Designing a minibinder against a RidA family protein

An exposed, oily surface poses a hard chemical problem: a binder must cover it closely while leaving the nearby polar groups with either partners or water. The site considered here, on a RidA family protein from a Chloroflexota bacterium, is largely helical and rich in leucine, valine, methionine and tryptophan.

Target sequence: MPEQAVDFKAQALFAGLVYNEAGEPVEVAHIGGEAHYAIPDDGFLRHVEAHVVDDAVLVQLQEQVSAVQDELVQAMLSMLGKEDIFTKAALEASVRNLKENVRQSQQAQWQPWLRMLGFRVVVNVHGEVVEVIYPEQPEGDE

The starting binder had 79 residues arranged in four helices: SSFVFFLLMILAILLAIRNGPGGPPSAEPIRPFLRPFFGPDFPEELIEKMVRKIEEESPEELRRKMRRLLEKIRERLSQ

All structures and binding effects described here are computed estimates that only experiments could confirm. Each design was made from the best one so far, called the parent, and compared with it. Edits always refer to the binder, and target residues are identified as such.

The first design combined F38->R and R74->G, and it scored below the parent. In helix 2, F38 had rested against target M76, L91 and S94, with backbone hydrogen bonds to target S94 and N101. R74, in helix 4, had only grazed target Q137. The variant could not be placed reliably on the target. A charge on an oily patch and a helix-weakening glycine were both plausible causes.

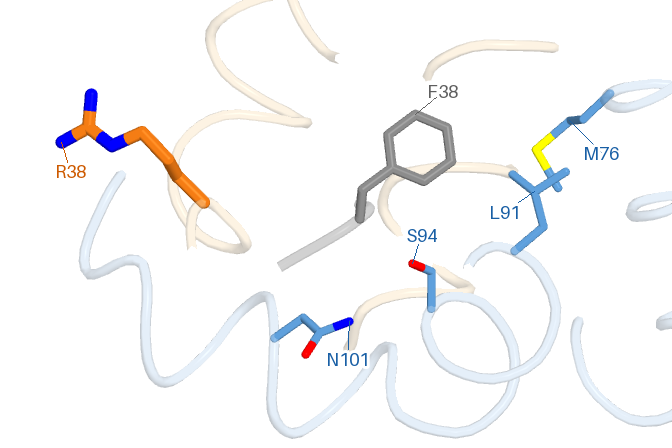
F38->R overlaid on the parent's pose near target M76, L91, S94 and N101, with the old side chain gray, the new one orange and target residues blue. Each close-up shows one of several predicted models, with close polar atoms joined by dashes; the description keeps to bonds found in a majority of the models.

Changing V4->L and F5->K in helix 1 was predicted to be harmful. Both original residues had touched target Y134, and F5 also reached target L61 and F119. No dependable binding geometry emerged. Lysine may have been a poor fit for those hydrophobic neighbors, but its effect could not be separated from the leucine's.

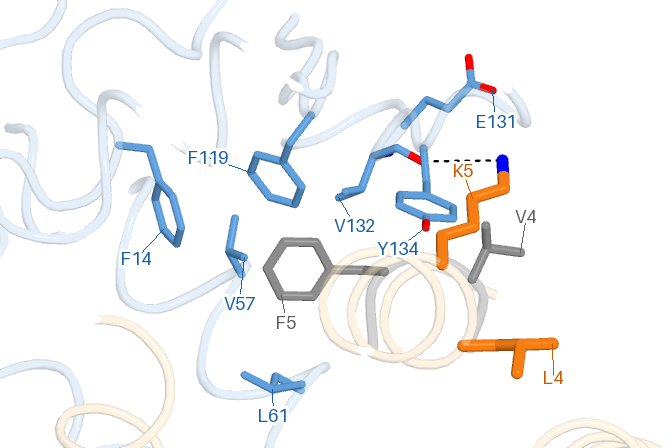
V4->L and F5->K with target L61, F119 and Y134.

With L46->A alone, the design scored below the parent. L46, in helix 3, had leaned on target T87, and without it the docking became uncertain. Alanine was probably too short to maintain that contact or to support the binder's own packing.

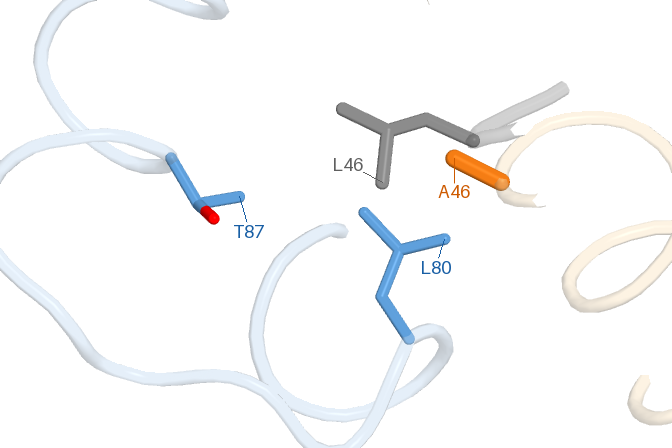
L46->A beside target L80 and T87.

The edit L8->Y was predicted to be harmless, scoring about level with the parent. L8, in helix 1, had lain against target P135. The tyrosine's placement was too uncertain for its contacts to explain the result, and the starting design remained the parent.

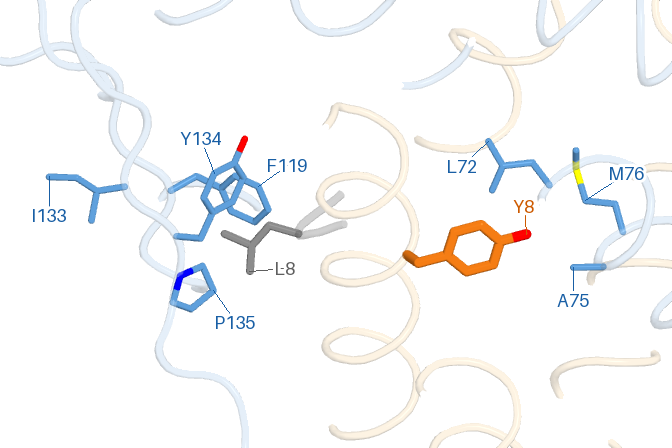
L8->Y overlaid on the parent's pose, with target F119, Y134 and P135.

Together, K49->I, R74->N and R76->L left the score essentially unchanged. Isoleucine kept the contact of K49 with target L80 but could not supply its hydrogen bond to that residue's backbone, and N74 made no stable contact. L76 gave up a salt bridge to target E71 and lay against target V68 and E71. As the binder shifted, its K72 took over the salt bridge, which may have offset the loss. These edits were not kept.

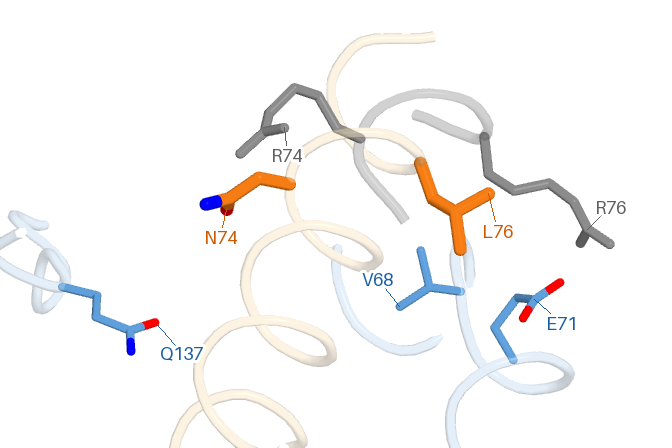
R74->N and R76->L with target V68, E71 and Q137.

Next came P36->A, which scored above the parent. P36, in helix 2, had touched target S105, whereas A36 formed a backbone-to-backbone hydrogen bond with target V102. Proline lacks an amide hydrogen and restricts the backbone, so removing it plausibly allowed this pairing. The binder also shifted: I13 met target L117, while S2, F5 and F6 lost contact with target Q64, L61 and L72, respectively. This design became the parent.

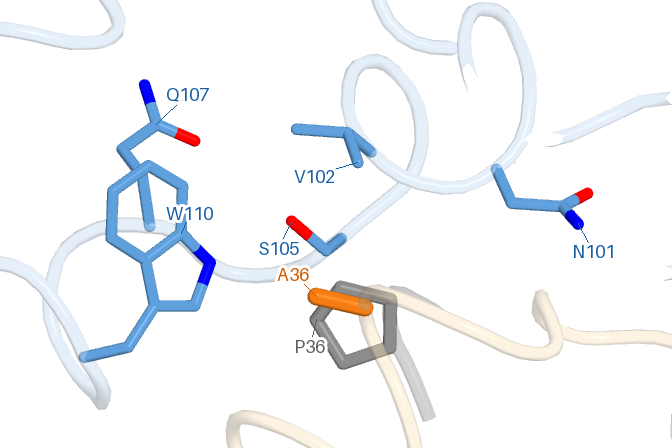
P36->A near target N101, V102 and S105.

The pair S2->K and P32->A was predicted to be harmful. S2 had only brushed target Q64 and Y134, while P32, in helix 2, had sat against target Q109 and W110. The new complex was poorly defined. Losing the proline ring seemed the likelier cause, since it had made the firmer contacts, but neither edit was tested alone.

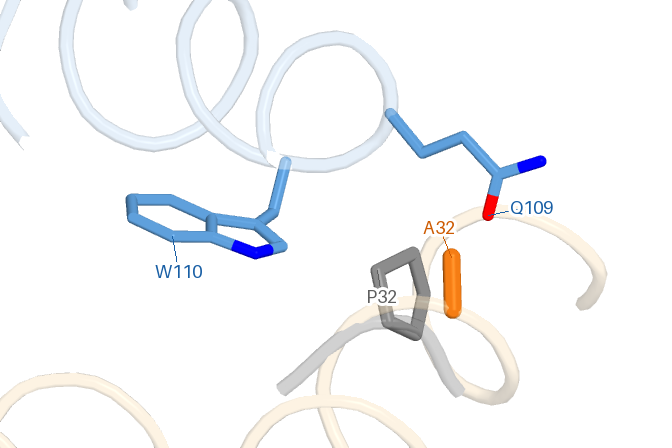
P32->A beside target Q109 and W110.

A design carrying F42->V scored about the same as the parent. F42, in the loop after helix 2, had covered target A90 and L91, and the smaller valine held no lasting contact. The binder resettled, bringing F37 against target S94 and I54 against target M79, although F38 lost its hydrogen bond to target S94 and K49 approached the like-charged target K82. Gains and losses may have canceled, and the parent was retained.

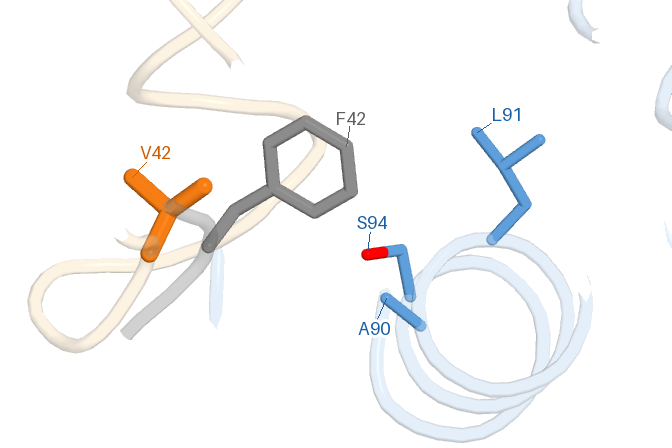
F42->V with target A90, L91 and S94.

Combining I13->L, F37->Y and I73->A gave a score below the parent's. I13 had contacted target L117, and I73 target V68. F37 had nestled among target V65, M76, V95 and L98, with its backbone bonded to target N101. No trustworthy arrangement was found for the variant. Burying a tyrosine hydroxyl in that nonpolar pocket could have been costly, as could shortening I73.

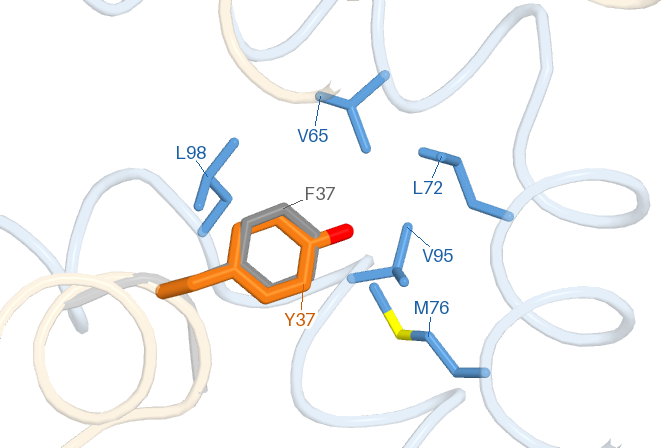
F37->Y among target V65, L72, M76, V95 and L98.

With M50->F and K65->R, the design scored far above the parent. In helix 3, F50 kept the methionine's contacts with target M76, M79 and L80 and also reached target L91. In helix 4, K65 had lacked a consistent partner, but R65 lay against target M79, as did the binder's I54. A broad ring and a long arginine side chain probably covered this hydrophobic patch more completely, though their shares of the gain were unknown. Both edits were carried forward.

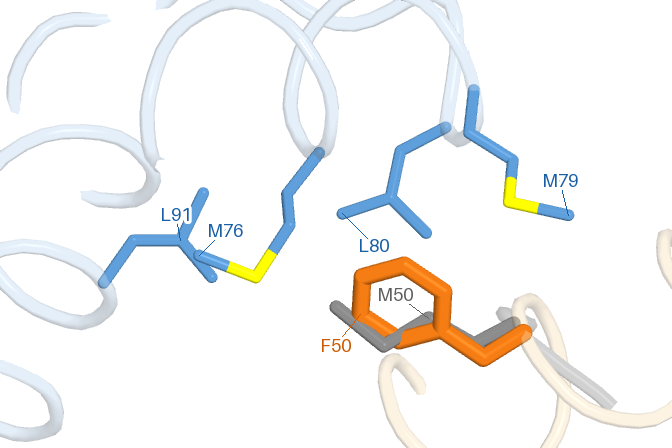
M50->F with target M76, M79, L80 and L91.

The edits F6->E and F42->L were predicted to be very harmful. F6 had only skimmed target Q64, F42 had covered target A90 and L91, and the variant had no convincing docked structure. Because valine had been tolerated at 42 in an earlier parent, suspicion fell more on the glutamate, which may have brought charge too near the oily interface or disturbed the binder's fold.

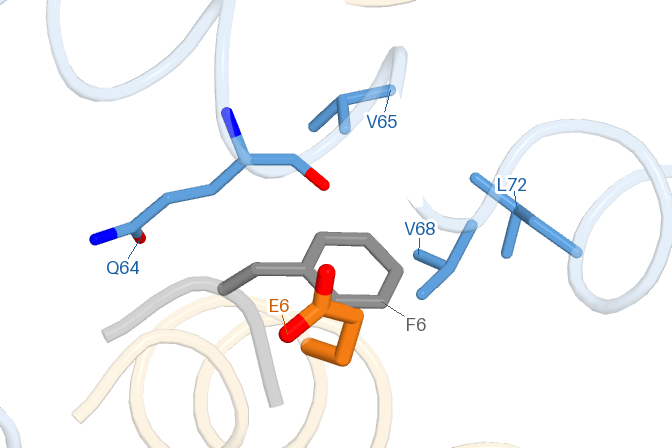
F6->E near target Q64, V65, V68 and L72.

On its own, P29->Q scored below the parent. P29, in helix 2, had rested on target W113, and glutamine found no lasting partner. The binder moved, and although A36 gained contact with target W110, it lost its hydrogen bond to target V102. P32 also left target Q109, and F33 left target L114. The compact proline apparently helped seat the whole helix.

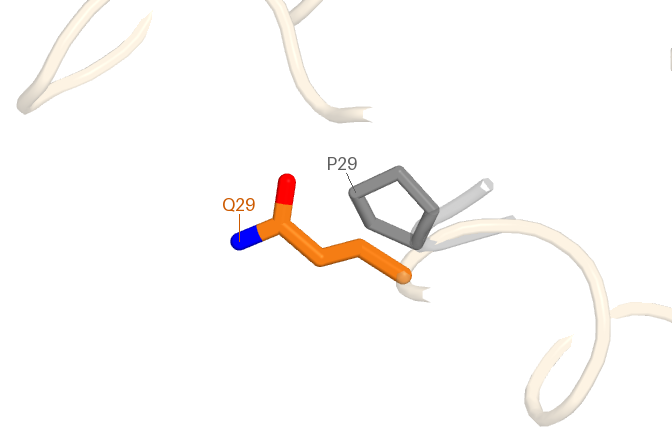
P29->Q, with the old binder overlaid on the new pose and no target residue near enough to draw.

Introducing A36->Q and K53->L put the design far below the parent. A36 had supplied the backbone bond to target V102, and K53, in helix 3, had lain along target M79. The resulting placement was unreliable. Glutamine can make the same backbone bond, so any harm at 36 might have come from crowding, but the leucine could equally have been responsible.

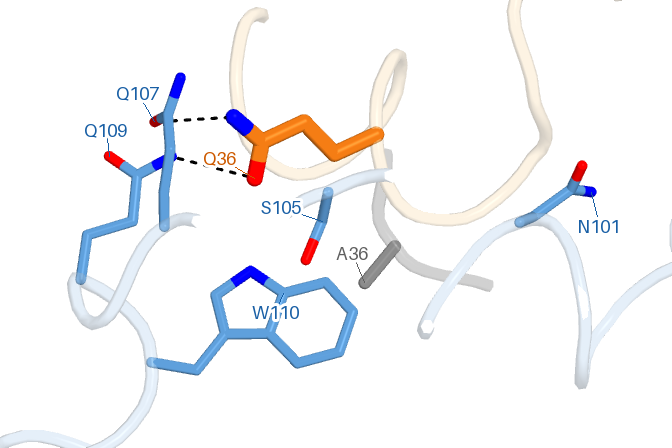
A36->Q near target N101, S105 and W110.

The set M9->L, P32->I and L69->M was predicted to be strongly harmful. Neither residue at position 9 held a stable target contact, and I32 still touched target Q109 and W110. In helix 4, M69 kept target A75 but lost the leucine's contacts with target E71 and L72. The bond between A36 and target V102 also disappeared. Thinner packing and that missing bond may both have contributed.

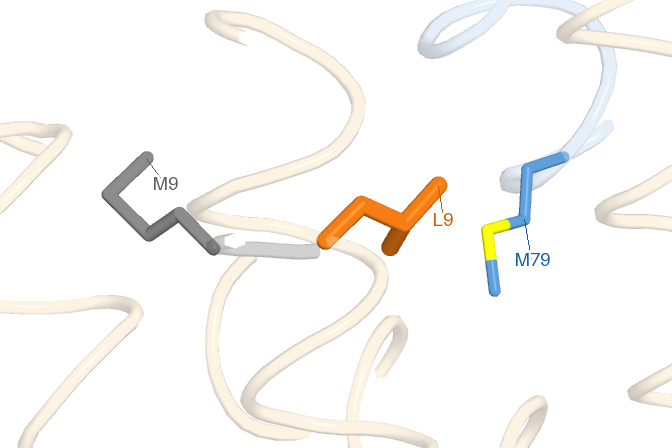
M9->L, with the old binder overlaid on the new pose and target M79 drawn.

A design with S1->Y, P29->W and F33->I scored below the parent. Position 1 traded a glancing contact with target Y134 for one with target Q64, and W29 still met target W113. F33 had fitted against target W110, W113 and L114, whereas isoleucine scarcely reached the two tryptophans. Elsewhere, V4 gained target Q64 and F37 lost target V95. Removing the ring at 33 was the most apparent cost, though it was not isolated.

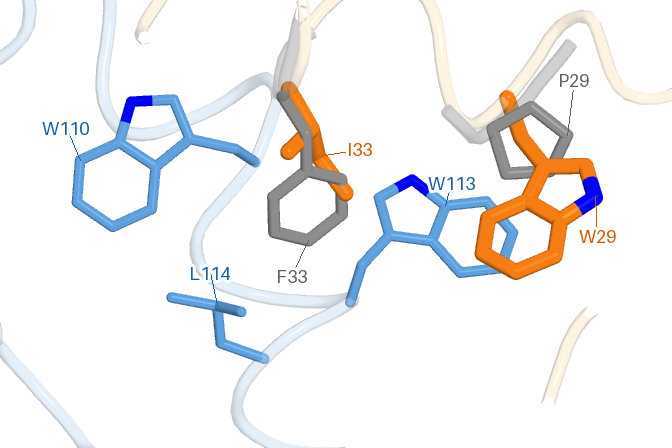
P29->W and F33->I with target W110, W113 and L114.

Making S2->K, F5->Q and F38->L together was predicted to be helpful. Where serine had hardly touched the target, K2 formed a salt bridge with target E131, hydrogen-bonded to the backbone of target V132 and lay against target Y134. Q5 preserved contact with target Y134. L38 gave up target L91 but kept the other contacts of F38, including both backbone bonds. F3 and F37 gained contact with target V68 and V65, respectively. The lysine's new bonds offered a plausible explanation, although the same edit had appeared in a lower-scoring design alongside P32->A. All three edits were kept.

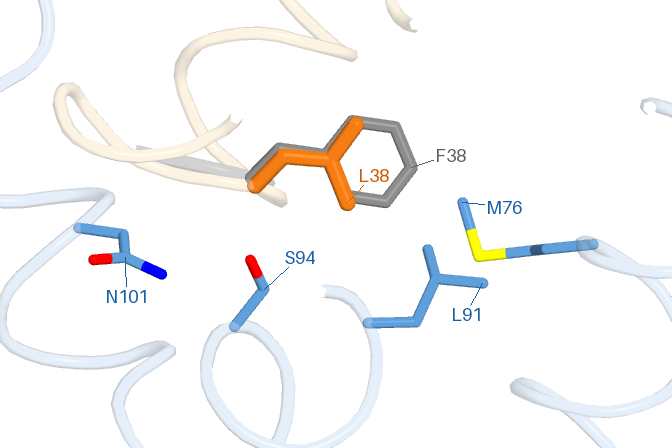
F38->L with target M76, L91, S94 and N101.

That design was the best overall. It carried S2->K, F5->Q, P36->A, F38->L, M50->F and K65->R, scored far above the start and had a confidently predicted interface.

Final sequence: SKFVQFLLMILAILLAIRNGPGGPPSAEPIRPFLRAFLGPDFPEELIEKFVRKIEEESPEELRRRMRRLLEKIRERLSQ

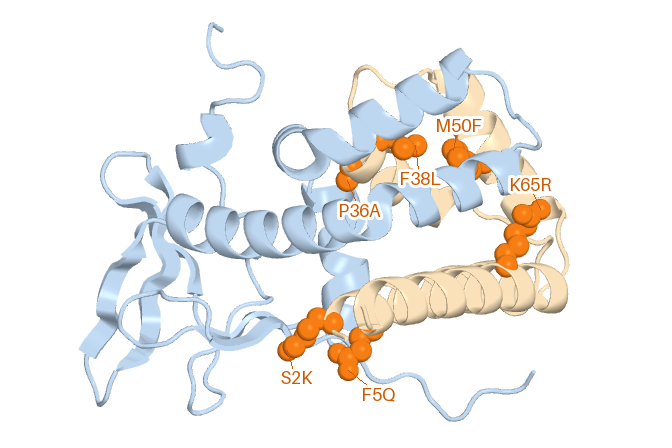
The final complex, with the target pale blue, the binder pale orange and side chains that differ from the start shown as orange spheres.

For this target, the predictions favored broad hydrophobic coverage secured by a few polar bonds. The binder's F37 filled the pocket around target V95 and L98, F33 met target W110 and W113, and F50 covered target M76, M79 and L80, with leucines at 46 and 69 extending the surface. Position 38 accepted phenylalanine or leucine, proline suited 29 and apparently 32, and alanine at 36 allowed backbone pairing with target V102. At the margins, the best design placed K2 by target E131, R65 by target S78 and M79, and R76 by target E71.

The clearest changes to avoid were alanine at 46, glutamine at 29 and a return to proline at 36. Evidence from combined edits also argued, less firmly, against new charges at 5, 6 and 38, a hydroxyl at 37, loss of the ring at 33 and a larger side chain at 36.